# Reading a minibinder interface on a PIN family toxin

The target is a putative toxin-antitoxin system toxin component of the PIN family from an Omnitrophica bacterium, possibly one domain of the full protein.

Target sequence: MKILFDANVIISGFVSQGYSFDVIKDAASKHEVYCTEYLLKETQKSLSTKFPLSREAINSIINTVKKQFIEGKTANTVEKISRDPKDDQILADAVTNDIDIIITGDKDLLELKNYKGIKIIMPKDYWKL

Starting binder, 86 residues: MKKSKSMKKALDLFKEVAERQNPSLLEQYEKIFEKLSDDFLEWLYEIIKDFDDQKLFDMANTLFILFKQSGGDEEAFKEAIKKYLQ

Predicted complex (target, then binder):
Amino acid sequence: MKILFDANVIISGFVSQGYSFDVIKDAASKHEVYCTEYLLKETQKSLSTKFPLSREAINSIINTVKKQFIEGKTANTVEKISRDPKDDQILADAVTNDIDIIITGDKDLLELKNYKGIKIIMPKDYWKL
Amino acid sequence: MKKSKSMKKALDLFKEVAERQNPSLLEQYEKIFEKLSDDFLEWLYEIIKDFDDQKLFDMANTLFILFKQSGGDEEAFKEAIKKYLQ
């Protein structure tokens, strides 16, 4: 399956490790995990601006994501679906890359449940796949 | 494992965010909060109780880093949190 994680799940998995890190690792070994240029930039921006991490720690996380995930395309056309442009971009990127599953903890995305055939689930629901 | 009222209040704020984003966060905070005074936990609760979802998420993933950097010293940890929120 083609899987896209949102930035917050990636950050929590690499920064705090534990459950979401195990989900990311398993998904990357058993499925096709995508990372778009938009998602990578958002992840890097959040790591550098919101967390007390060294530049070296941030670079290590970003390099691991680049190495372990499949490079996806950022969508050129973004439909307004939600109040949050970041959510609209992730949905558009998921459609553009033929993603089967978005894994997120974002309430607004989770409330959609399904978008154009794309399932939207929490990290804890990954193991049900 | 018996939890104080202050500890339970602080943990409950993170519970929903942890369950949606990274369930291990809640267990990590149980271990950290067990080492903290009730006065500290009440102070922390009063700061974070009005955070929106994204701020709770950011805080939930930052506290562990700040606690480790403070060496577990409660006063150093408190100052680190204040500085982070500045």
């Amino acid at each position: 399956m083609k899987i896209l994680f949102d930035a917050n799940v990636i950050i929590s998995g690499f920064v705090s490790q534990g459950y979401s890190f195990d989900v990311i690792k398993d998904a990357a070994s058993k499925h096709e995990v995508y990372c778009t240029e938009y998602l990578l930039k958002e992840t890097q921006k959040s790591l550098s601006t919101k967390f007390p991490l060294s530049r070296e720690a941030i670079n290590s996380i970003i390099n691991t994501v680049k190495k372990q995930f499949i490079e996806g395309k950022t969508a050129n056309t973004v439909e307004k679906i939600s109040r949050d442009p970041k959510d609209d971009q992730i949905l558009a990127d998921a459609v553009t890359n033929d993603i089967d599953i978005i894994i997120t903890g974002d309430k607004d995305l989770l409330e959609l449940k399904n978008y154009k055939g794309i399932k939207i689930i929490m990290p804890k629901d990954y193991w049900k796949l | 494992m018996k939890k104080s009222k202050s500890m339970k209040k602080a943990l409950d704020l993170f519970k929903e965010v942890a369950e949606r984003q990274n369930p291990s966060l809640l267990e990590q905070y149980e271990k950290i909060f067990e080492k903290l005074s009730d006065d500290f936990l009440e102070w922390l609760y009063e700061i974070i109780k009005d955070f929106d979802d994204q701020k709770l998420f950011d805080m939930a993933n930052t506290l562990f880093i700040l606690f480790k950097q403070s060496g577990g010293d409660e006063e150093a940890f408190k100052e680190a949190i204040k500085k982070y929120l500045q």

The target site includes a polar helical stretch (Asn8, Ser12, Ser16, Tyr19, Ser20), a hydrophobic patch (Val15, Phe51, Pro52, Leu53) beside Lys50, and a surface formed by Gly105, Lys107, Leu110 and Met122. The binder meets it mainly through helix 1, the following loop, and helices 2 and 4.

All structures, and every gain or loss described here, are computational estimates rather than measurements. Each variant is built on and compared with the current lead, initially the starting binder. Mutated positions always belong to the binder.

## Arg20 to Trp, Phe57 to Thr, Asp58 to Asn

What follows from changing one residue in helix 1 and two in helix 4?

Result: The variant is computed to be strongly unfavorable. In the lead, Arg20 hydrogen-bonds to the backbone of target Gly105, Phe57 rests on target Asn8 and Ser12, and Asp58 forms a salt bridge with target Lys50. The variant cannot be placed reliably, so its contacts are unknown and no single mutation can be blamed.

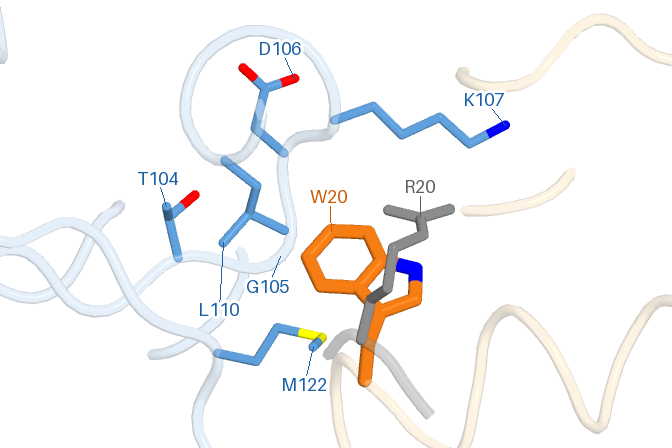
Arg20 to Trp, overlaid on the lead's pose near target Gly105, Lys107 and Met122, with the old side chain gray, the new one orange and target residues blue. Dashes in these pictures mark polar contacts in a single prediction; a bond that most other predictions lack is treated as absent in the text.

## Asn22 to Ile, Ser24 to Lys, Tyr84 to Ser

How does the binder fare with three hydrogen-bonding residues exchanged?

Result: This combination is also computed to be strongly unfavorable, and its binding position is uncertain. Loop residue Asn22 bonds to the backbone of target Ser12, Gln17, Tyr19 and Ser20, while Ser24 and Tyr84 bond to the backbone of target Tyr19 and Lys50, respectively. An isoleucine side chain cannot hydrogen-bond, which may contribute.

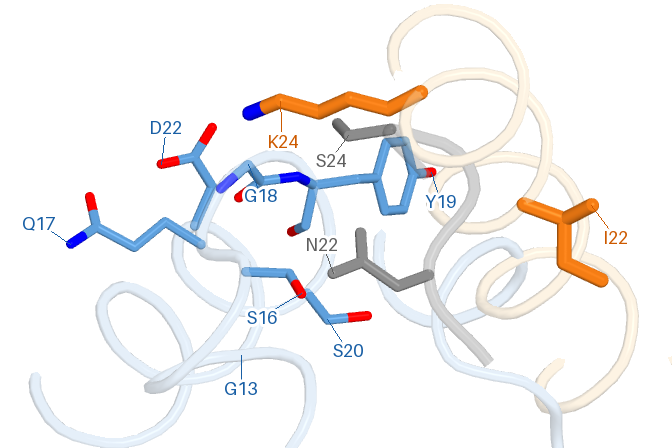
Asn22 to Ile and Ser24 to Lys, overlaid on the lead's pose beside target Gln17, Tyr19 and Ser20.

## Asn22 to Asp, Gln54 to Glu, Asp58 to Val

What happens when two amides become acids and an acid becomes hydrophobic?

Result: The set is computed to be favorable, and all three mutations enter the current lead. Asp22 hydrogen-bonds to target Ser12, Ser16 and the Tyr19 backbone. Glu54 gives up glutamine's bond to target Asn8 and takes over the Lys50 salt bridge, while Val58 lies against target Lys50 and Phe51.

Binder Gln28 and Asn61 lose hydrogen bonds, but Ile65 and Tyr84 gain contact with the hydrophobic patch. Moving the charge to position 54 plausibly frees position 58 for nonpolar contact.

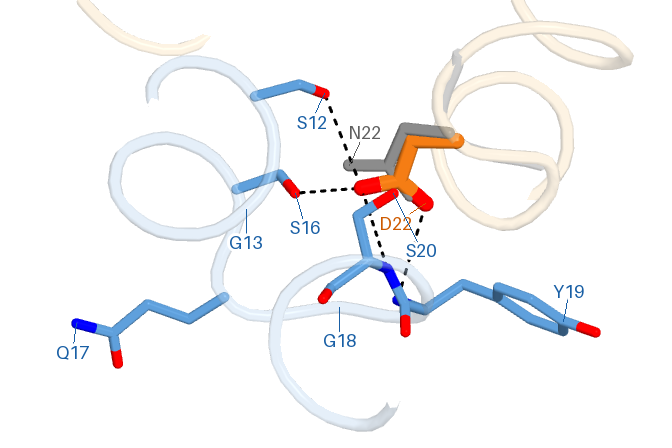
Asn22 to Asp among target Ser12, Ser16, Tyr19 and Ser20.

## Asp22 to Leu, Glu54 to Lys, Phe64 to Val

What is the effect of a nonpolar loop residue, a reversed charge and a smaller residue at 64?

Result: A large unfavorable change is computed. Leu22 touches target Ser12 and Gly13 but loses aspartate's hydrogen bonds. Lys54 makes no lasting contact, and target Lys50 may repel it. Position 64 shifts from target Ser16 to Val15. The lost polar pairings are a likely cost.

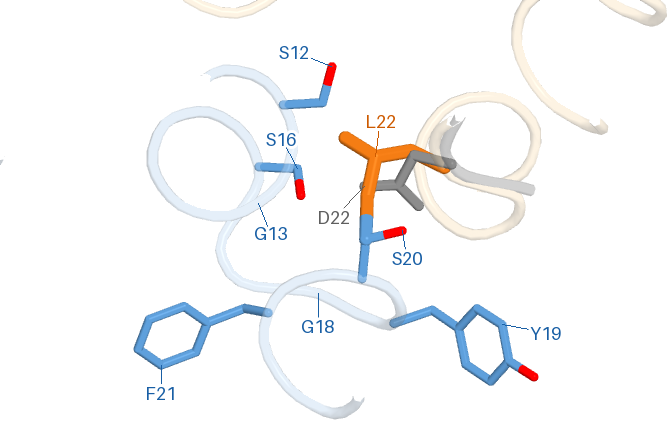
Asp22 to Leu near target Ser12, Gly13 and Ser16.

## Lys15 to Glu, Tyr84 to Trp

How do a charge reversal in helix 1 and a larger ring in helix 5 fare?

Result: The pair is computed to be unfavorable. Neither residue at position 15 engages the target consistently. Trp84 still touches target Pro52 but lacks tyrosine's hydrogen bond to the Lys50 backbone. The missing hydroxyl may matter, though position 15 could also act indirectly.

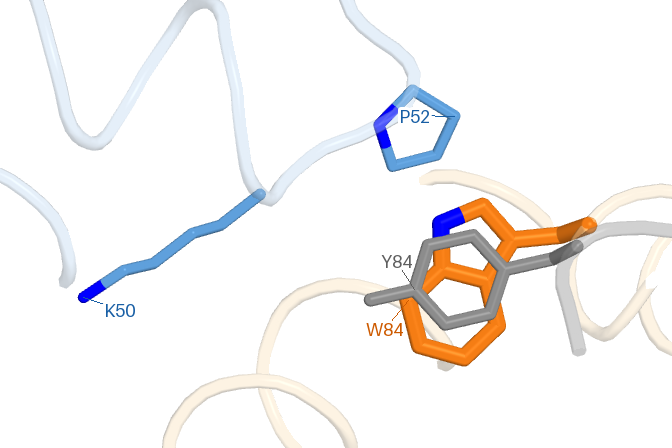
Tyr84 to Trp beside target Lys50 and Pro52.

## Gln21 to Asn, Asp22 to Thr, Gln69 to Phe

What comes of changing two neighbors at the end of helix 1, along with a residue in helix 4?

Result: The outcome is computed to be strongly unfavorable, with no dependable binding arrangement. In the lead, Gln21 touches target Gly105, Asp22 bonds to two target serines, and Gln69 bonds to the backbone of target Pro52. Phenylalanine cannot make that last bond, but the cause remains unresolved.

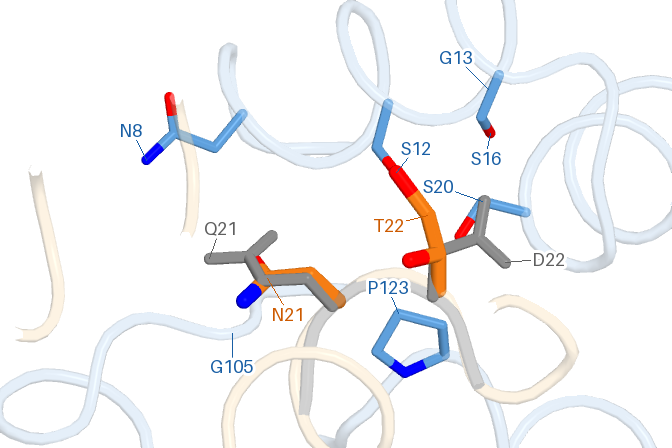
Asp22 to Thr and Gln21 to Asn near target Ser12, Ser16, Ser20 and Gly105.

## Gln21 to Phe, Ile65 to Phe, Gln69 to Met

What do two aromatic rings and a methionine do to the interface?

Result: Together they are computed to be strongly unfavorable. Phe21 adds contact with target Asn8 and Val9, but Phe65 loses isoleucine's contact with target Phe51, and Met69 loses the bond to target Pro52. Binder Val58 and Tyr84 also lose contacts on that loop, suggesting a poorer fit over the hydrophobic patch.

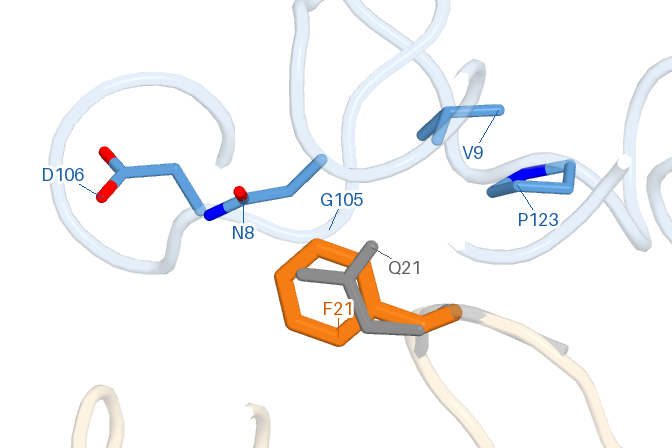
Gln21 to Phe near target Asn8, Val9 and Gly105.

## Glu19 to Ala, Ile65 to Val, Leu66 to Ile

How does the lead respond to two shortened side chains and an isomer swap?

Result: The computed effect is strongly unfavorable. Ala19 loses glutamate's salt bridge with target Lys124. Val65 keeps target Pro52 and Leu53 but no longer reaches Val15 or Phe51, while Ile66 retains Pro52. Binder Asp22 also loses its serine bonds, so the cost may be spread across the interface.

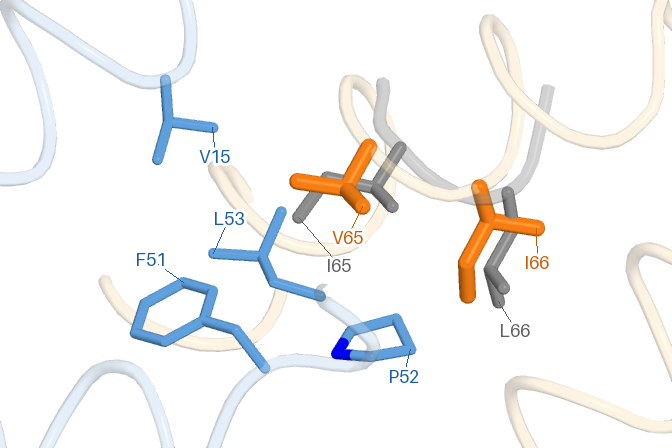
Ile65 to Val and Leu66 to Ile beside target Val15, Phe51, Pro52 and Leu53.

## Gln21 to Gly, Ser24 to Gln, Phe64 to Ile

What happens when side-chain sizes change in three helices?

Result: This variant is computed to be unfavorable. Gly21 preserves the backbone bond to target Ser20 but loses contact with Gly105. Gln24 touches target Tyr19 without serine's hydrogen bond, and Ile64 only grazes target Ser16. Binder Asp22 also loses its bond to target Ser12. These small losses probably add up.

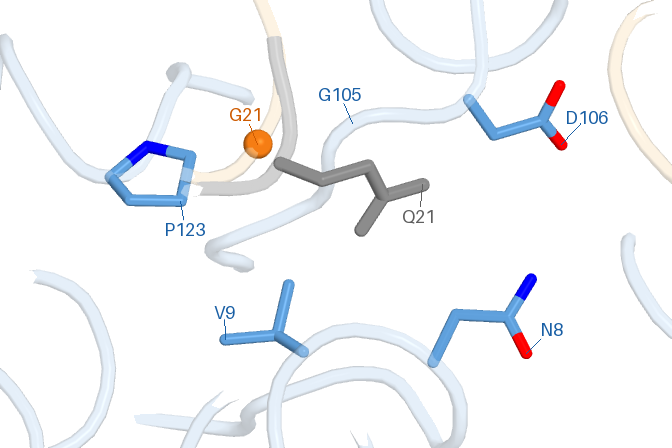
Gln21 to Gly near target Asn8, Gly105 and Pro123.

## Val58 to Ala, Thr62 to Val, Leu66 to Glu

What follows from changing three successive turns of helix 4?

Result: A strongly unfavorable shift is computed. Val62 adds target Phe51 to its Pro52 contact, but Ala58 loses target Lys50 and scarcely reaches Phe51. Glu66 makes only marginal contact with target Pro52. A smaller side chain and a charged one likely cover this greasy surface less well.

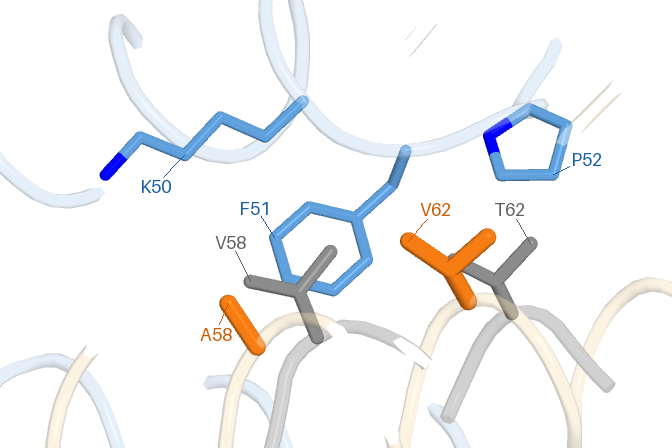
Thr62 to Val and Val58 to Ala beside target Lys50, Phe51 and Pro52.

## Glu54 to Asp, Ile65 to Val, Gln69 to Phe

How do two shorter residues and a new ring in helix 4 compare with the lead?

Result: They are computed to be strongly unfavorable, and the model cannot settle on a placement. Shortening could strain Glu54's salt bridge with target Lys50 and reduce Ile65's coverage of the patch, while Phe69 cannot replace glutamine's bond to target Pro52. These remain inferences from the lead's contacts.

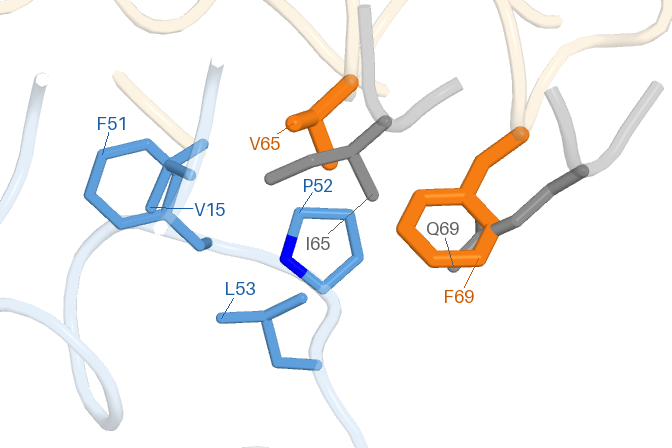
Ile65 to Val and Gln69 to Phe near target Val15, Phe51, Pro52 and Leu53.

## Arg20 to Tyr, Thr62 to Ser

What is the effect of a tyrosine in helix 1 paired with a serine in helix 4?

Result: The pairing is computed to be unfavorable. Tyr20 keeps arginine's contacts with target Gly105, Lys107, Leu110 and Met122, dropping both the Gly105 hydrogen bond and the positive charge near Lys107. Ser62 still touches target Pro52. The contacts do not explain the decline.

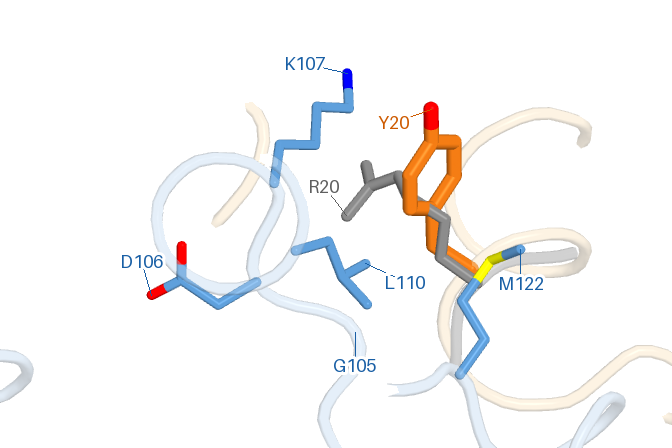
Arg20 to Tyr among target Gly105, Lys107, Leu110 and Met122.

## Arg20 to Tyr, Tyr29 to Leu

What if that tyrosine is paired with a mutation in helix 2?

Result: This pair is computed to be favorable, and both mutations join the current lead. Tyr20 covers the same surface, while position 29 has no persistent target contact before or after. Binder Glu54 gains a hydrogen bond to target Asn8, and Asp22 trades target Tyr19 for closer contact with Ser12.

Removing a like charge near target Lys107 may help, but the previous variant did that too. The accompanying mutation evidently matters, perhaps through the binder's own fold.

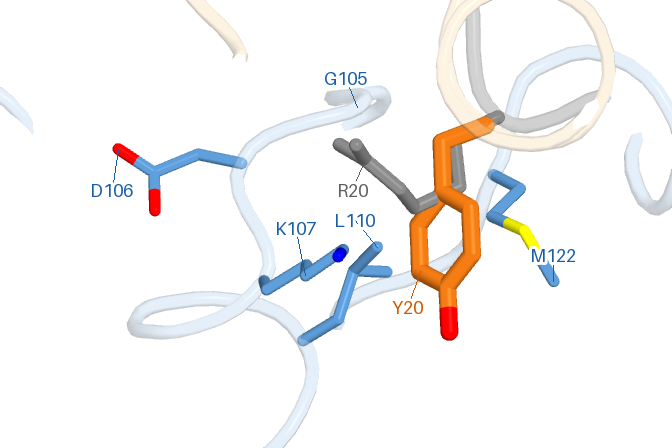
Arg20 to Tyr beside target Gly105, Asp106, Lys107 and Leu110.

## Tyr20 to Trp, Gln21 to Lys, Asp22 to Ser

What happens when three consecutive residues change?

Result: The change is computed to be strongly unfavorable. Trp20 keeps target Gly105 and Met122 but loses Lys107 and Leu110. Lys21 loses the backbone bond to target Ser20, and Ser22 loses the bonds to target Ser12 and Ser16. The whole segment appears less well seated.

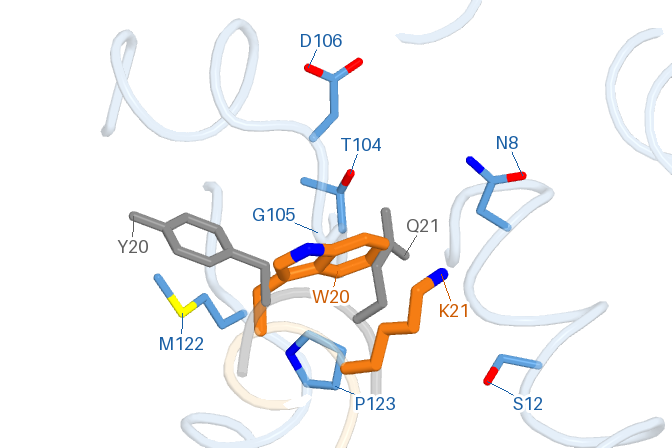
Tyr20 to Trp and Gln21 to Lys near target Asn8, Gly105, Met122 and Pro123.

## Asn61 to Leu, Thr62 to Ser, Ser70 to Thr

How does helix 4 fare with an amide replaced by leucine and two hydroxyl residues exchanged?

Result: A favorable effect is computed, and all three mutations pass into the current lead. Leu61 keeps target Ser12 and Phe51 and trades Val15 for Ile11. Ser62 retains target Pro52, position 70 remains without a stable target contact, and binder Tyr84 gains target Phe51.

Asn61 had already lost its hydrogen bonds to the target, so leucine plausibly suits these largely nonpolar surroundings better, though no variant tests it alone.

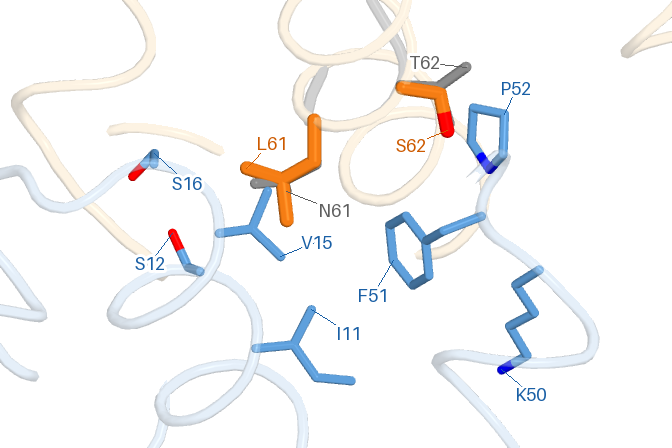
Asn61 to Leu and Thr62 to Ser near target Ile11, Ser12, Phe51 and Pro52.

## Glu19 to Gln, Asp53 to Asn, Ser62 to Asp

What comes of neutralizing two acids and adding one elsewhere?

Result: The variant is computed to be strongly unfavorable. Gln19 and Asn53 lose the salt bridges with target Lys124 and Lys107, respectively, leaving only glancing contact. Asp62 still touches target Pro52, which offers no complementary charge. Both changes in charge pattern could contribute.

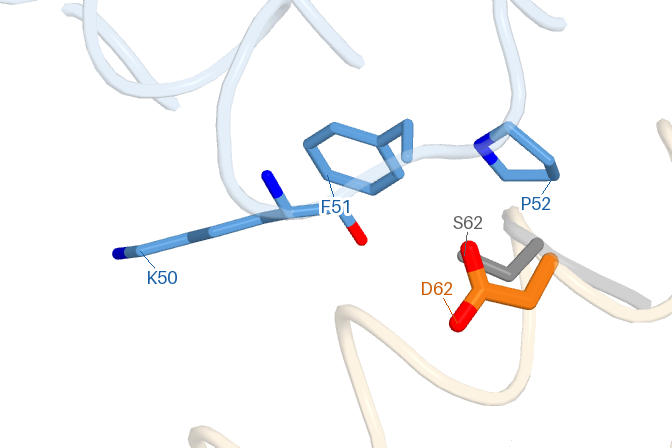
Ser62 to Asp beside target Lys50, Phe51 and Pro52.

## The final design

The best design carries Arg20 to Tyr, Asn22 to Asp, Tyr29 to Leu, Gln54 to Glu, Asp58 to Val, Asn61 to Leu, Thr62 to Ser and Ser70 to Thr. It is computed to be strongly favorable relative to the start, with a confidently predicted interface.

Final sequence: MKKSKSMKKALDLFKEVAEYQDPSLLEQLEKIFEKLSDDFLEWLYEIIKDFDDEKLFVMALSLFILFKQTGGDEEAFKEAIKKYLQ

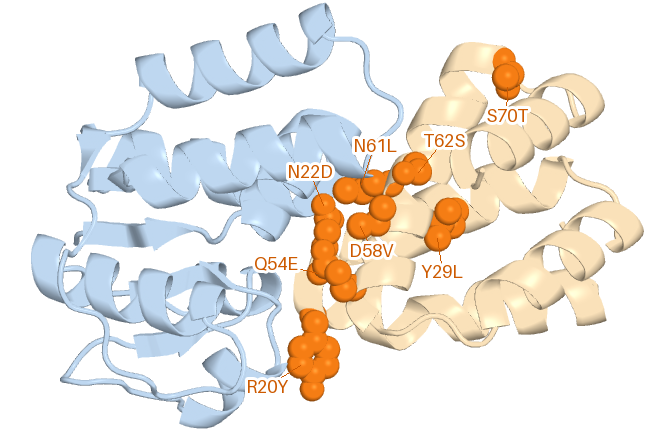
The final complex, with the target pale blue, the binder pale orange and side chains that differ from the start shown as orange spheres.

## What this target wants

Every variant combines mutations, so these preferences are inferred from patterns. The predictions favor acids facing the target's lysines: binder Glu16 and Asp53 at Lys107, Glu19 at Lys124, and Glu54 at Lys50.

Over the hydrophobic patch, they favor aliphatic side chains in helix 4, namely Val58, Leu61, Ile65 and Leu66, flanked by aromatic Phe57 and Phe64. Binder Gln69 and Tyr84 add hydrogen bonds to the backbone of the target's loop.

Along the polar stretch, they favor binder Gln21, Asp22 and Ser24, with a compact hydrogen-bond acceptor at 22. Binder Tyr20 covers the surface around target Leu110 and Met122, though its benefit depends on context.

The predictions argue against removing the salt-bridging acids without a replacement, putting hydrophobic residues at 22 or 69, using tryptophan at 20 or 84, resizing Ile65, or placing acids against target Pro52.